# Shaping a nanobody against a Campylobacter MmcQ/YjbR protein

The target is an MmcQ/YjbR family DNA-binding protein from Campylobacter, or possibly one domain of it.

Target sequence: MMPVRKRVFSYIEEKFGSQGERIFDKHPEFAVFRHAKNRKWFAVFMRVDGGKLGLKSAHELEILNLKCKPDLAAILRDGDQILPAYHMNKKHWISVNLSSKIAPGQVEDLIDLSFELTR

The site is mostly helical and mixes hydrophobic side chains with charged ones, chiefly acidic. The binder is a 123-residue nanobody, whose three variable loops are called CDR1, CDR2 and CDR3.

Starting binder sequence: DVQLVESGGGLVQAGGSLRLSCAASGFPLSTSINYWGRQAPGKGREWVSGILSGSGTTYYASSVKGRFTISRDNAKNTLYLQMNNLKPEDTALYYCATYKFGEGAYERSRDYWGQGTQVTVSS

Backbone model:
Amino acid sequence: MMPVRKRVFSYIEEKFGSQGERIFDKHPEFAVFRHAKNRKWFAVFMRVDGGKLGLKSAHELEILNLKCKPDLAAILRDGDQILPAYHMNKKHWISVNLSSKIAPGQVEDLIDLSFELTR
Amino acid sequence: DVQLVESGGGLVQAGGSLRLSCAASGFPLSTSINYWGRQAPGKGREWVSGILSGSGTTYYASSVKGRFTISRDNAKNTLYLQMNNLKPEDTALYYCATYKFGEGAYERSRDYWGQGTQVTVSS
Repeated sequence: MMPVRKRVFSYIEEKFGSQGERIFDKHPEFAVFRHAKNRKWFAVFMRVDGGKLGLKSAHELEILNLKCKPDLAAILRDGDQILPAYHMNKKHWISVNLSSKIAPGQVEDLIDLSFELTR
Repeated sequence: DVQLVESGGGLVQAGGSLRLSCAASGFPLSTSINYWGRQAPGKGREWVSGILSGSGTTYYASSVKGRFTISRDNAKNTLYLQMNNLKPEDTALYYCATYKFGEGAYERSRDYWGQGTQVTVSS
């Protein structure tokens, strides 16, 4: 079974032609996905301790930070699959918990939205 | 040209039901994010319900969850809002809207919305 991280990275690369850029020296596993032309970030992969995300889990979790419409972001946040953005502007960004049971199609839809919002 | 035309509003007693329709033209609803908003007199716009482009995942504001159902008929290119157990506080101008993804490198994604349809819920 392919890890969720690899599935998500492949989706972004295949659909948008963006490869994850490893720009964090202290966190070589973090990755930033940018538009080719304007270089804006549209997705940021991180590994973050669950406690720092407001969850009961002590385990490190994989998240994908995505830009979102503010009203939709407010509705989407459920404290499990969709969390307030970690280290990003919380009005305009969400953290998708890739370690949750979130459906792959929903993740892809949210990635697509973030890409369009940052064009 | 992009056009969104709402219908199905009206006057209804509390506890009643209405079904709103939004006929879209100029683009497929399935390739955009579609939503219903509402605006009561003297108040700001409120997001009510939405449906995502790909998976068709639906979302609802807490004030309407369990009472309203959004759906999309791709063959008719029409968005629906089934509103059940209506309350006086649901009285508002309801508008359908879409965040249409841009086509190609030169067209920006943007919001479009209709003129709205009035829903009035009497006590």

Residues are numbered sequentially along each chain, without an antibody scheme. At the start, the binder's CDR2 gathers around target Asp109, while its CDR3 meets target Lys69, Leu113, Glu116 and Leu117. Each round makes one substitution in the working design, the best binder so far. All structures and binding changes here are computational predictions, not observations.

## 1. Tyrosine 99 to phenylalanine

Changing binder tyrosine 99 to phenylalanine leaves predicted binding about level with the starting design. Either ring at this CDR3 position rests against target Leu113 and Leu117, which suggests that the hydroxyl adds little. Tyrosine stays.

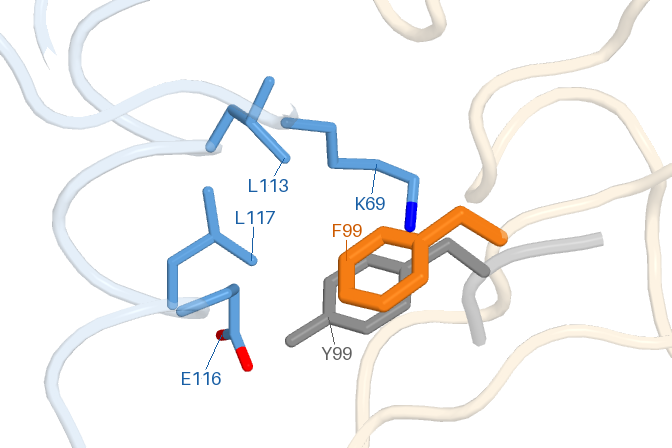
Tyrosine 99 (gray, old) to phenylalanine (orange, new), with target Lys69, Leu113, Glu116 and Leu117 in blue. Dashes in these pictures mark polar contacts in a single prediction; the description keeps to bonds found in a majority of the models.

## 2. Leucine 52 to alanine

Changing leucine 52 to alanine is predicted to give a far worse binder. In CDR2, Leu52 lies against target Asp109. The variant cannot be placed reliably on the target, so its contacts are unknown, but alanine may be too small to fill the space. Leucine stays.

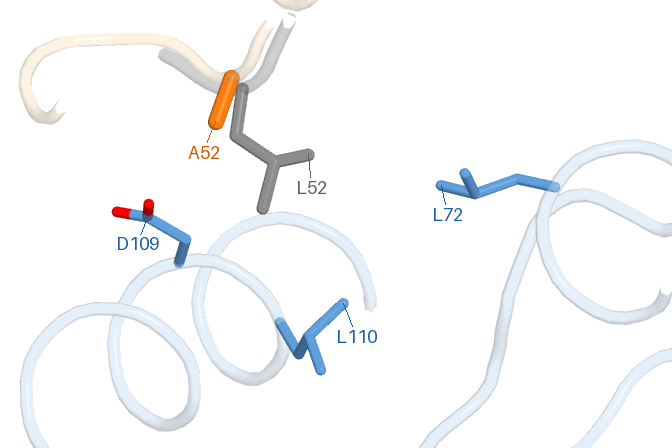
Leucine 52 to alanine, overlaid on the earlier pose, with target Leu72, Asp109 and Leu110.

## 3. Phenylalanine 101 to asparagine

With phenylalanine 101 changed to asparagine, the binder forms a far weaker modelled interaction than the working design does. The CDR3 ring covers target Leu113 and Glu116, whereas the variant has no trustworthy bound structure. A small polar amide is probably a poor replacement for that broad surface, and phenylalanine is kept.

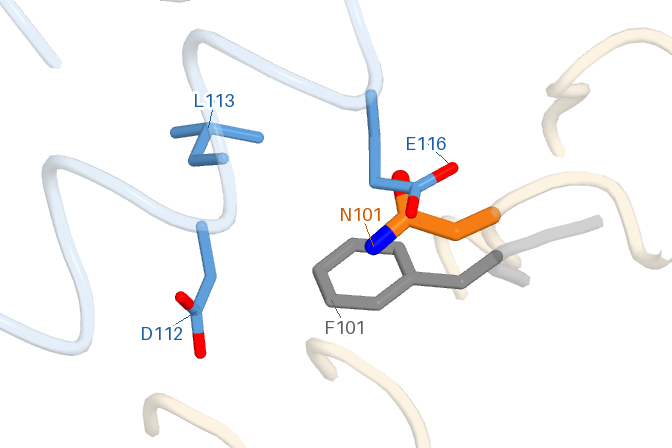
Phenylalanine 101 to asparagine, overlaid on the earlier pose, with target Asp112, Leu113 and Glu116.

## 4. Serine 53 to tyrosine

Changing serine 53 to tyrosine is expected to leave the binder about equally potent at binding. This CDR2 serine only grazes target Asp109, while tyrosine lies against Asp109 and Asp112 and hydrogen-bonds to the latter. Elsewhere, binder Tyr99 gains contact with target Lys69, and binder Tyr59 loses target Leu72. New contacts need not bring a net gain, and serine stays.

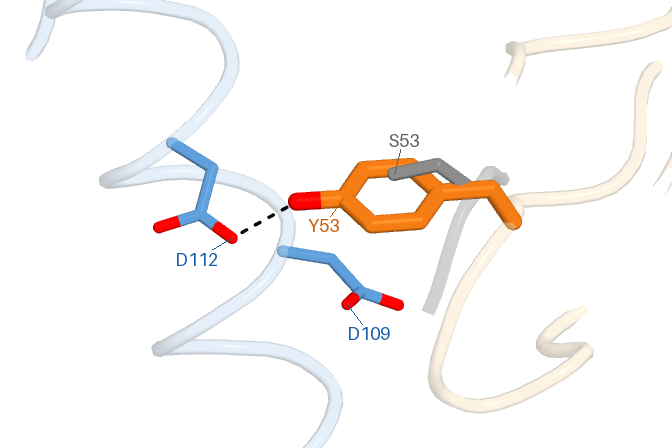
Serine 53 to tyrosine, with target Asp109 and Asp112.

## 5. Glycine 102 to arginine

Judged against the working design, glycine 102 to arginine makes no clear difference to predicted binding. The CDR3 glycine scarcely meets target Glu116 and Arg119. Arginine reaches Arg119, but bringing two positive charges together may offset the added packing. Binder Leu52 and Tyr99 also pick up target Leu110 and Lys69, respectively. Glycine is retained.

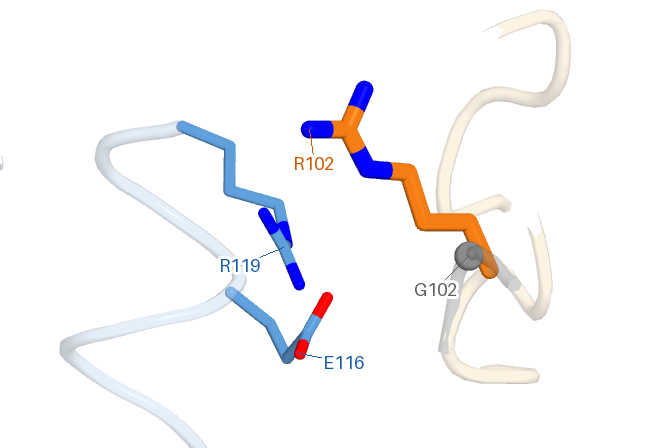
Glycine 102 to arginine, with target Glu116 and Arg119.

## 6. Aspartate 111 to glutamate

Changing aspartate 111 to glutamate is predicted to loosen binding. Both acids form a salt bridge from CDR3 to target Lys69, and binder Tyr99 gains contact with that lysine. However, CDR2 loses the Gly54 backbone hydrogen bond to target Asp109, the Ser55 contact with target Gly105 and the Tyr59 contact with target Leu72. The longer side chain may preserve its bridge by shifting the binder. Aspartate stays.

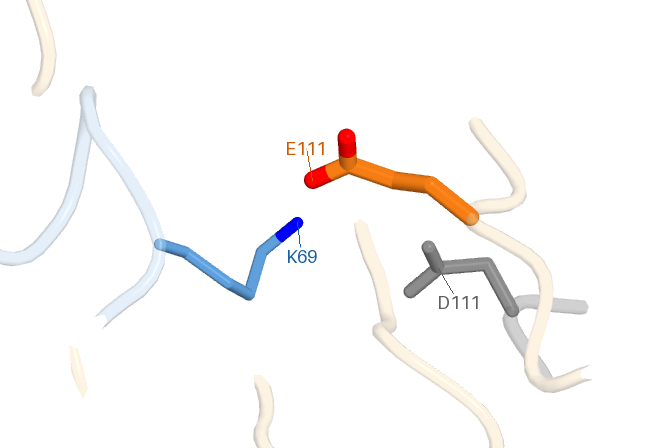
Aspartate 111 to glutamate, with target Lys69.

## 7. Threonine 57 to asparagine

Changing threonine 57 to asparagine is computed to give a worse binder. This CDR2 threonine brushes target Gln106 and Asp109. Asparagine brushes only Gln106, and binder Ser55 loses contact with target Gly105. These small differences do not clearly explain the result. Threonine stays.

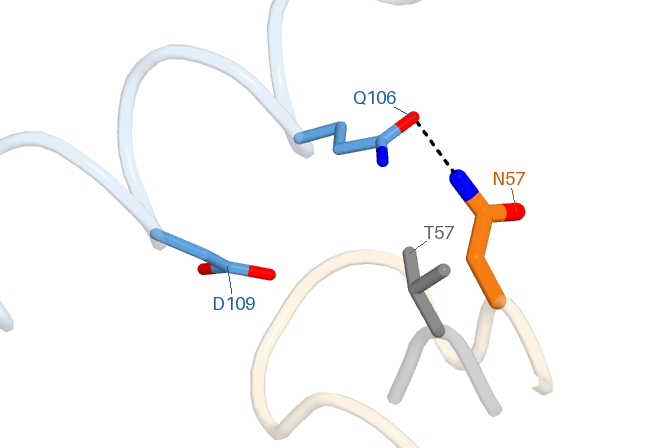
Threonine 57 to asparagine, with target Gln106 and Asp109.

## 8. Glycine 54 to lysine

With glycine 54 changed to lysine, the binder forms a stronger predicted interaction than the working design does. The backbone hydrogen bond from this CDR2 position to target Asp109 survives, and the new side chain adds salt bridges to target Glu108 and Asp112 and a hydrogen bond to target Tyr11.

Matching this acidic patch with a positive charge seems to outweigh both the nearby like charge of target Lys15 and the lost contact between binder Tyr59 and target Leu72. Lys54 enters the working design.

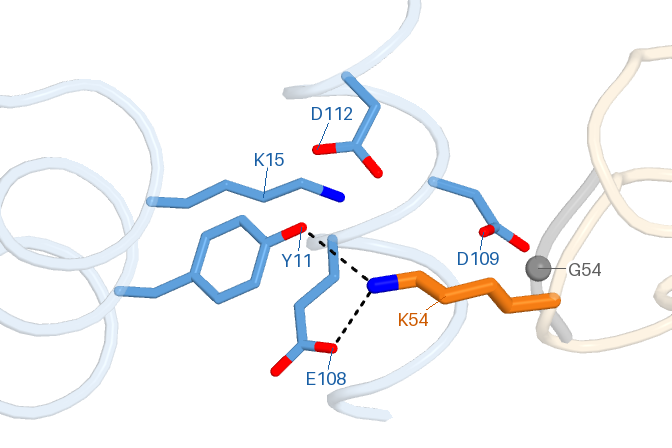
Glycine 54 to lysine, with target Tyr11, Lys15, Glu108, Asp109 and Asp112.

## 9. Serine 109 to glutamine

Changing binder serine 109 to glutamine is expected to make binding less potent. The CDR3 serine hydrogen-bonds to target Glu116, which glutamine hardly touches. Although binder Tyr59 gains contacts with target Leu72 and Ile75, the short, well-placed hydroxyl appears to matter more. Serine stays.

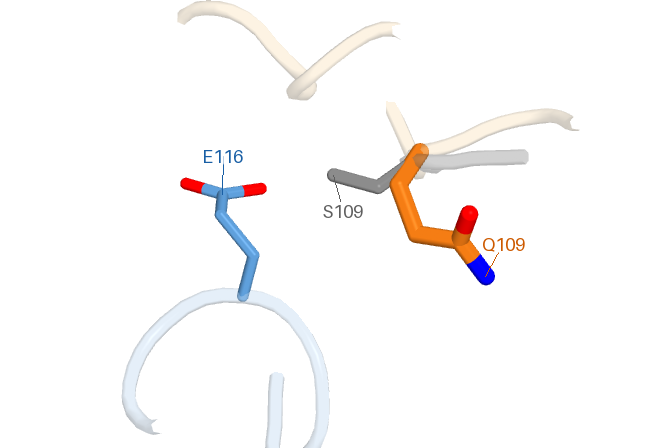
Serine 109 to glutamine, with target Glu116.

## 10. Tyrosine 99 to phenylalanine, alongside Lys54

Judged against the working design, which now carries Lys54, tyrosine 99 to phenylalanine leaves computed binding essentially unchanged. The ring keeps target Leu113 and Leu117 and adds Lys69. Binder Tyr59 gains target Ile75, while framework Trp47 loses target Leu72. The hydroxyl again looks dispensable, but tyrosine stays.

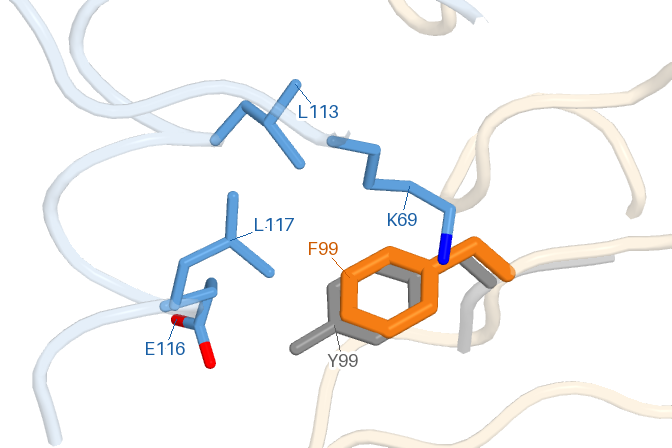
Tyrosine 99 to phenylalanine, with target Lys69, Leu113, Glu116 and Leu117.

## 11. Phenylalanine 101 to tyrosine

Changing phenylalanine 101 to tyrosine is predicted to tighten binding. In this background, both rings lie against target Asp112, Leu113 and Glu116, so the contacts do not explain the gain. A ring with a polar tip may suit a leucine flanked by acids, although no new hydrogen bond appears. Tyr101 is carried forward.

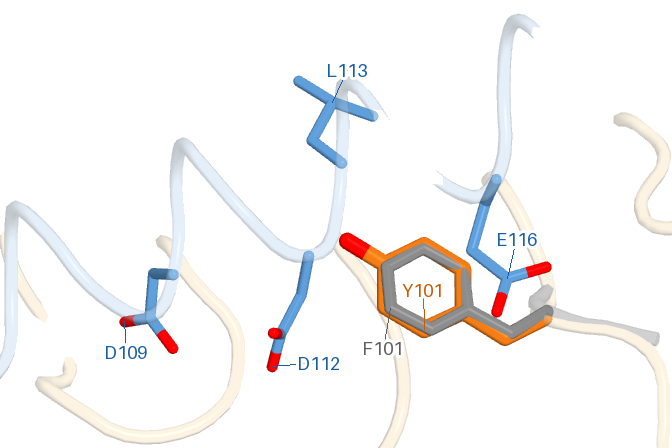
Phenylalanine 101 to tyrosine, with target Asp109, Asp112, Leu113 and Glu116.

## 12. Tyrosine 101 to glutamine

Changing tyrosine 101 to glutamine is predicted to give a far worse binder. Glutamine keeps the contact with target Glu116 but gives up Asp112 and Leu113. Together with round 3, this suggests that polarity cannot stand in for the aromatic ring. Tyrosine stays.

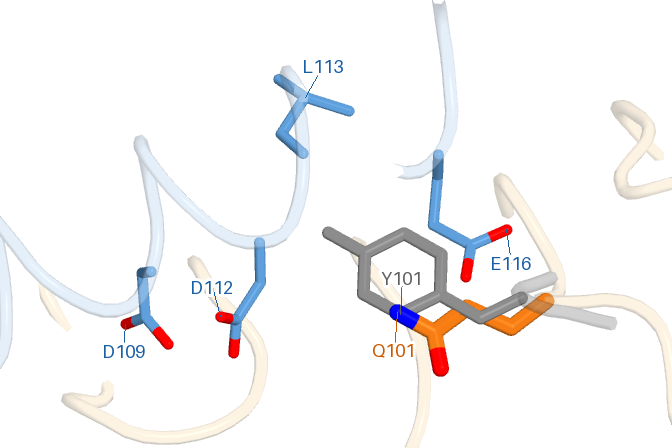
Tyrosine 101 to glutamine, with target Asp109, Asp112, Leu113 and Glu116.

## 13. Tyrosine 99 to aspartate

With tyrosine 99 changed to aspartate, the binder's modelled interaction is far weaker than that of the working design. No dependable bound arrangement emerges. The likely difficulty is that a short, charged side chain, costly to remove from water, replaces the ring covering target Leu113 and Leu117. Tyrosine is kept.

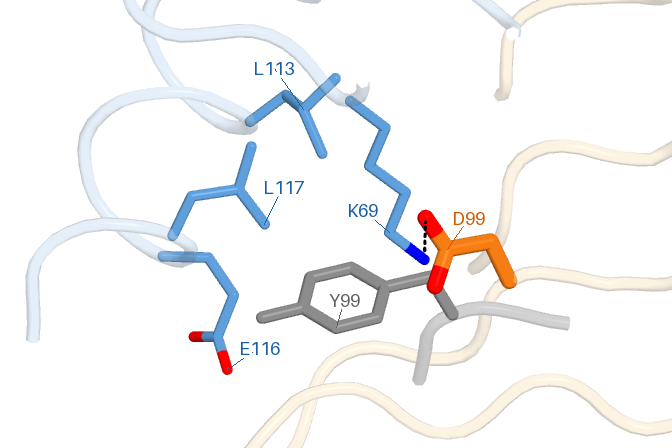
Tyrosine 99 to aspartate, overlaid on the earlier pose, with target Lys69, Leu113, Glu116 and Leu117.

## 14. Serine 53 to proline

Changing serine 53 to proline is expected to make the binder more potent at binding. In the current working design, Ser53 hydrogen-bonds to target Asp109, and proline trades that bond for packing against the same residue. Binder Ser55 gains target Gln106 and binder Tyr59 gains target Ile75, while binder Tyr101 loses target Asp112.

Proline restricts the backbone and may hold CDR2 in a suitable shape, which serine and tyrosine would not enforce. Pro53 joins the working design.

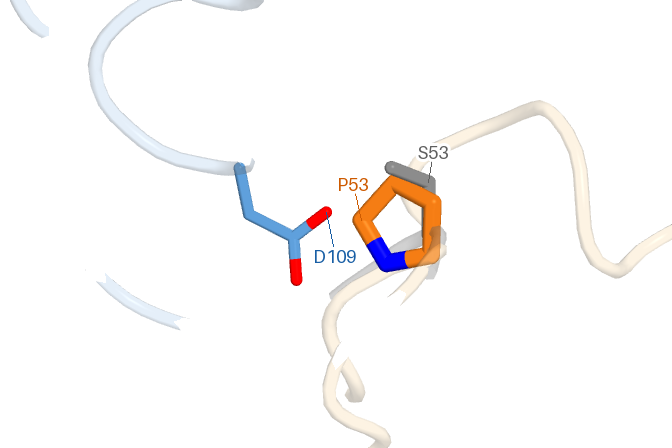
Serine 53 to proline, with target Asp109.

## 15. Glycine 102 to alanine

Judged against the working design, glycine 102 to alanine brings no real change in predicted binding. Alanine rests against target Arg119, where glycine only skims Glu116 and Arg119. As in round 5, touching Arg119 brings no evident benefit, even without a like charge. Glycine stays.

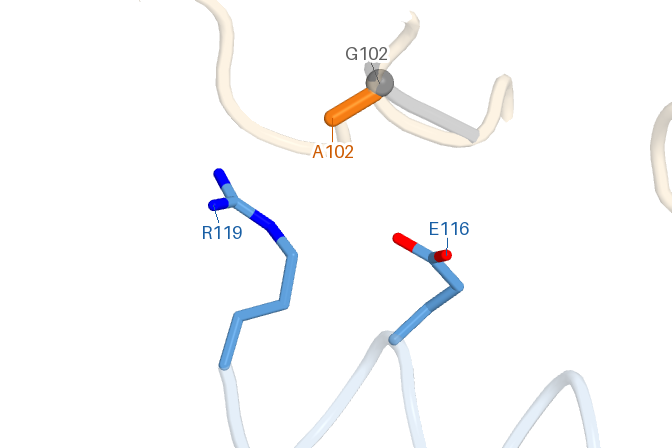
Glycine 102 to alanine, with target Glu116 and Arg119.

## 16. Tyrosine 99 to glutamine

Changing tyrosine 99 to glutamine is predicted to make binding far looser. Glutamine leaves target Leu113 and Leu117 to touch and hydrogen-bond with Lys69, and binder Ser109 loses its bond to target Glu116. The binder gains backbone hydrogen bonds from Gly102 to target Glu116 and Arg119, and a contact from Tyr106 to target Lys37. These apparently cannot repay the losses, and tyrosine stays.

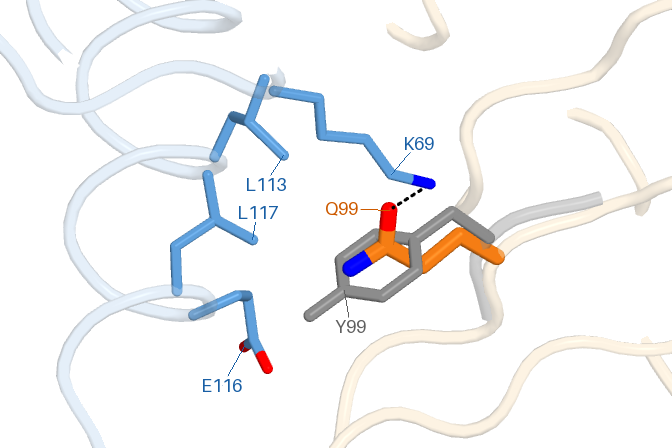
Tyrosine 99 to glutamine, with target Lys69, Leu113, Glu116 and Leu117.

## What this target wants from a binder

The best design overall combines serine 53 to proline, glycine 54 to lysine and phenylalanine 101 to tyrosine. It is predicted to bind far better than the starting design, with a confidently modelled interface.

Final binder sequence: DVQLVESGGGLVQAGGSLRLSCAASGFPLSTSINYWGRQAPGKGREWVSGILPKSGTTYYASSVKGRFTISRDNAKNTLYLQMNNLKPEDTALYYCATYKYGEGAYERSRDYWGQGTQVTVSS

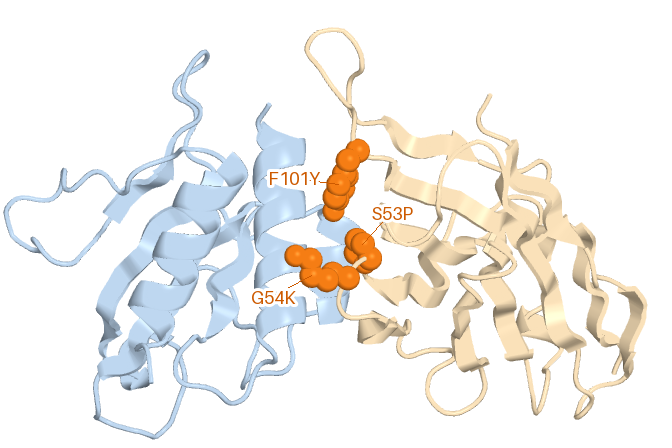
The whole final complex, with the target pale blue, the binder pale orange and the side chains that differ from the start as orange spheres.

The predictions favor two aromatic rings in CDR3. Binder position 99 covers target Leu113 and Leu117 and accepts tyrosine or phenylalanine, while position 101 covers target Leu113 and Glu116 and prefers tyrosine. Beside them, short polar side chains are favored: binder Ser109 for target Glu116, and binder Asp111 for target Lys69.

In CDR2, the predictions favor Leu52, Pro53 and Lys54 gathered around target Asp109, with Thr57 beside target Gln106. In the final model, the binder's lysine keeps its salt bridge to target Glu108 and its hydrogen bond to Tyr11, though not the bridge to Asp112. Binder Ile33, Trp47, Ser55 and Tyr59 also line the interface, but their preferences are untested.

The predictions weigh most heavily against replacing either CDR3 ring with a nonaromatic polar residue, or trimming binder Leu52 to alanine. They also disfavor asparagine at binder position 57 and the longer side chains tried at 109 and 111, and they offer no reward for the extra bulk tried at 102.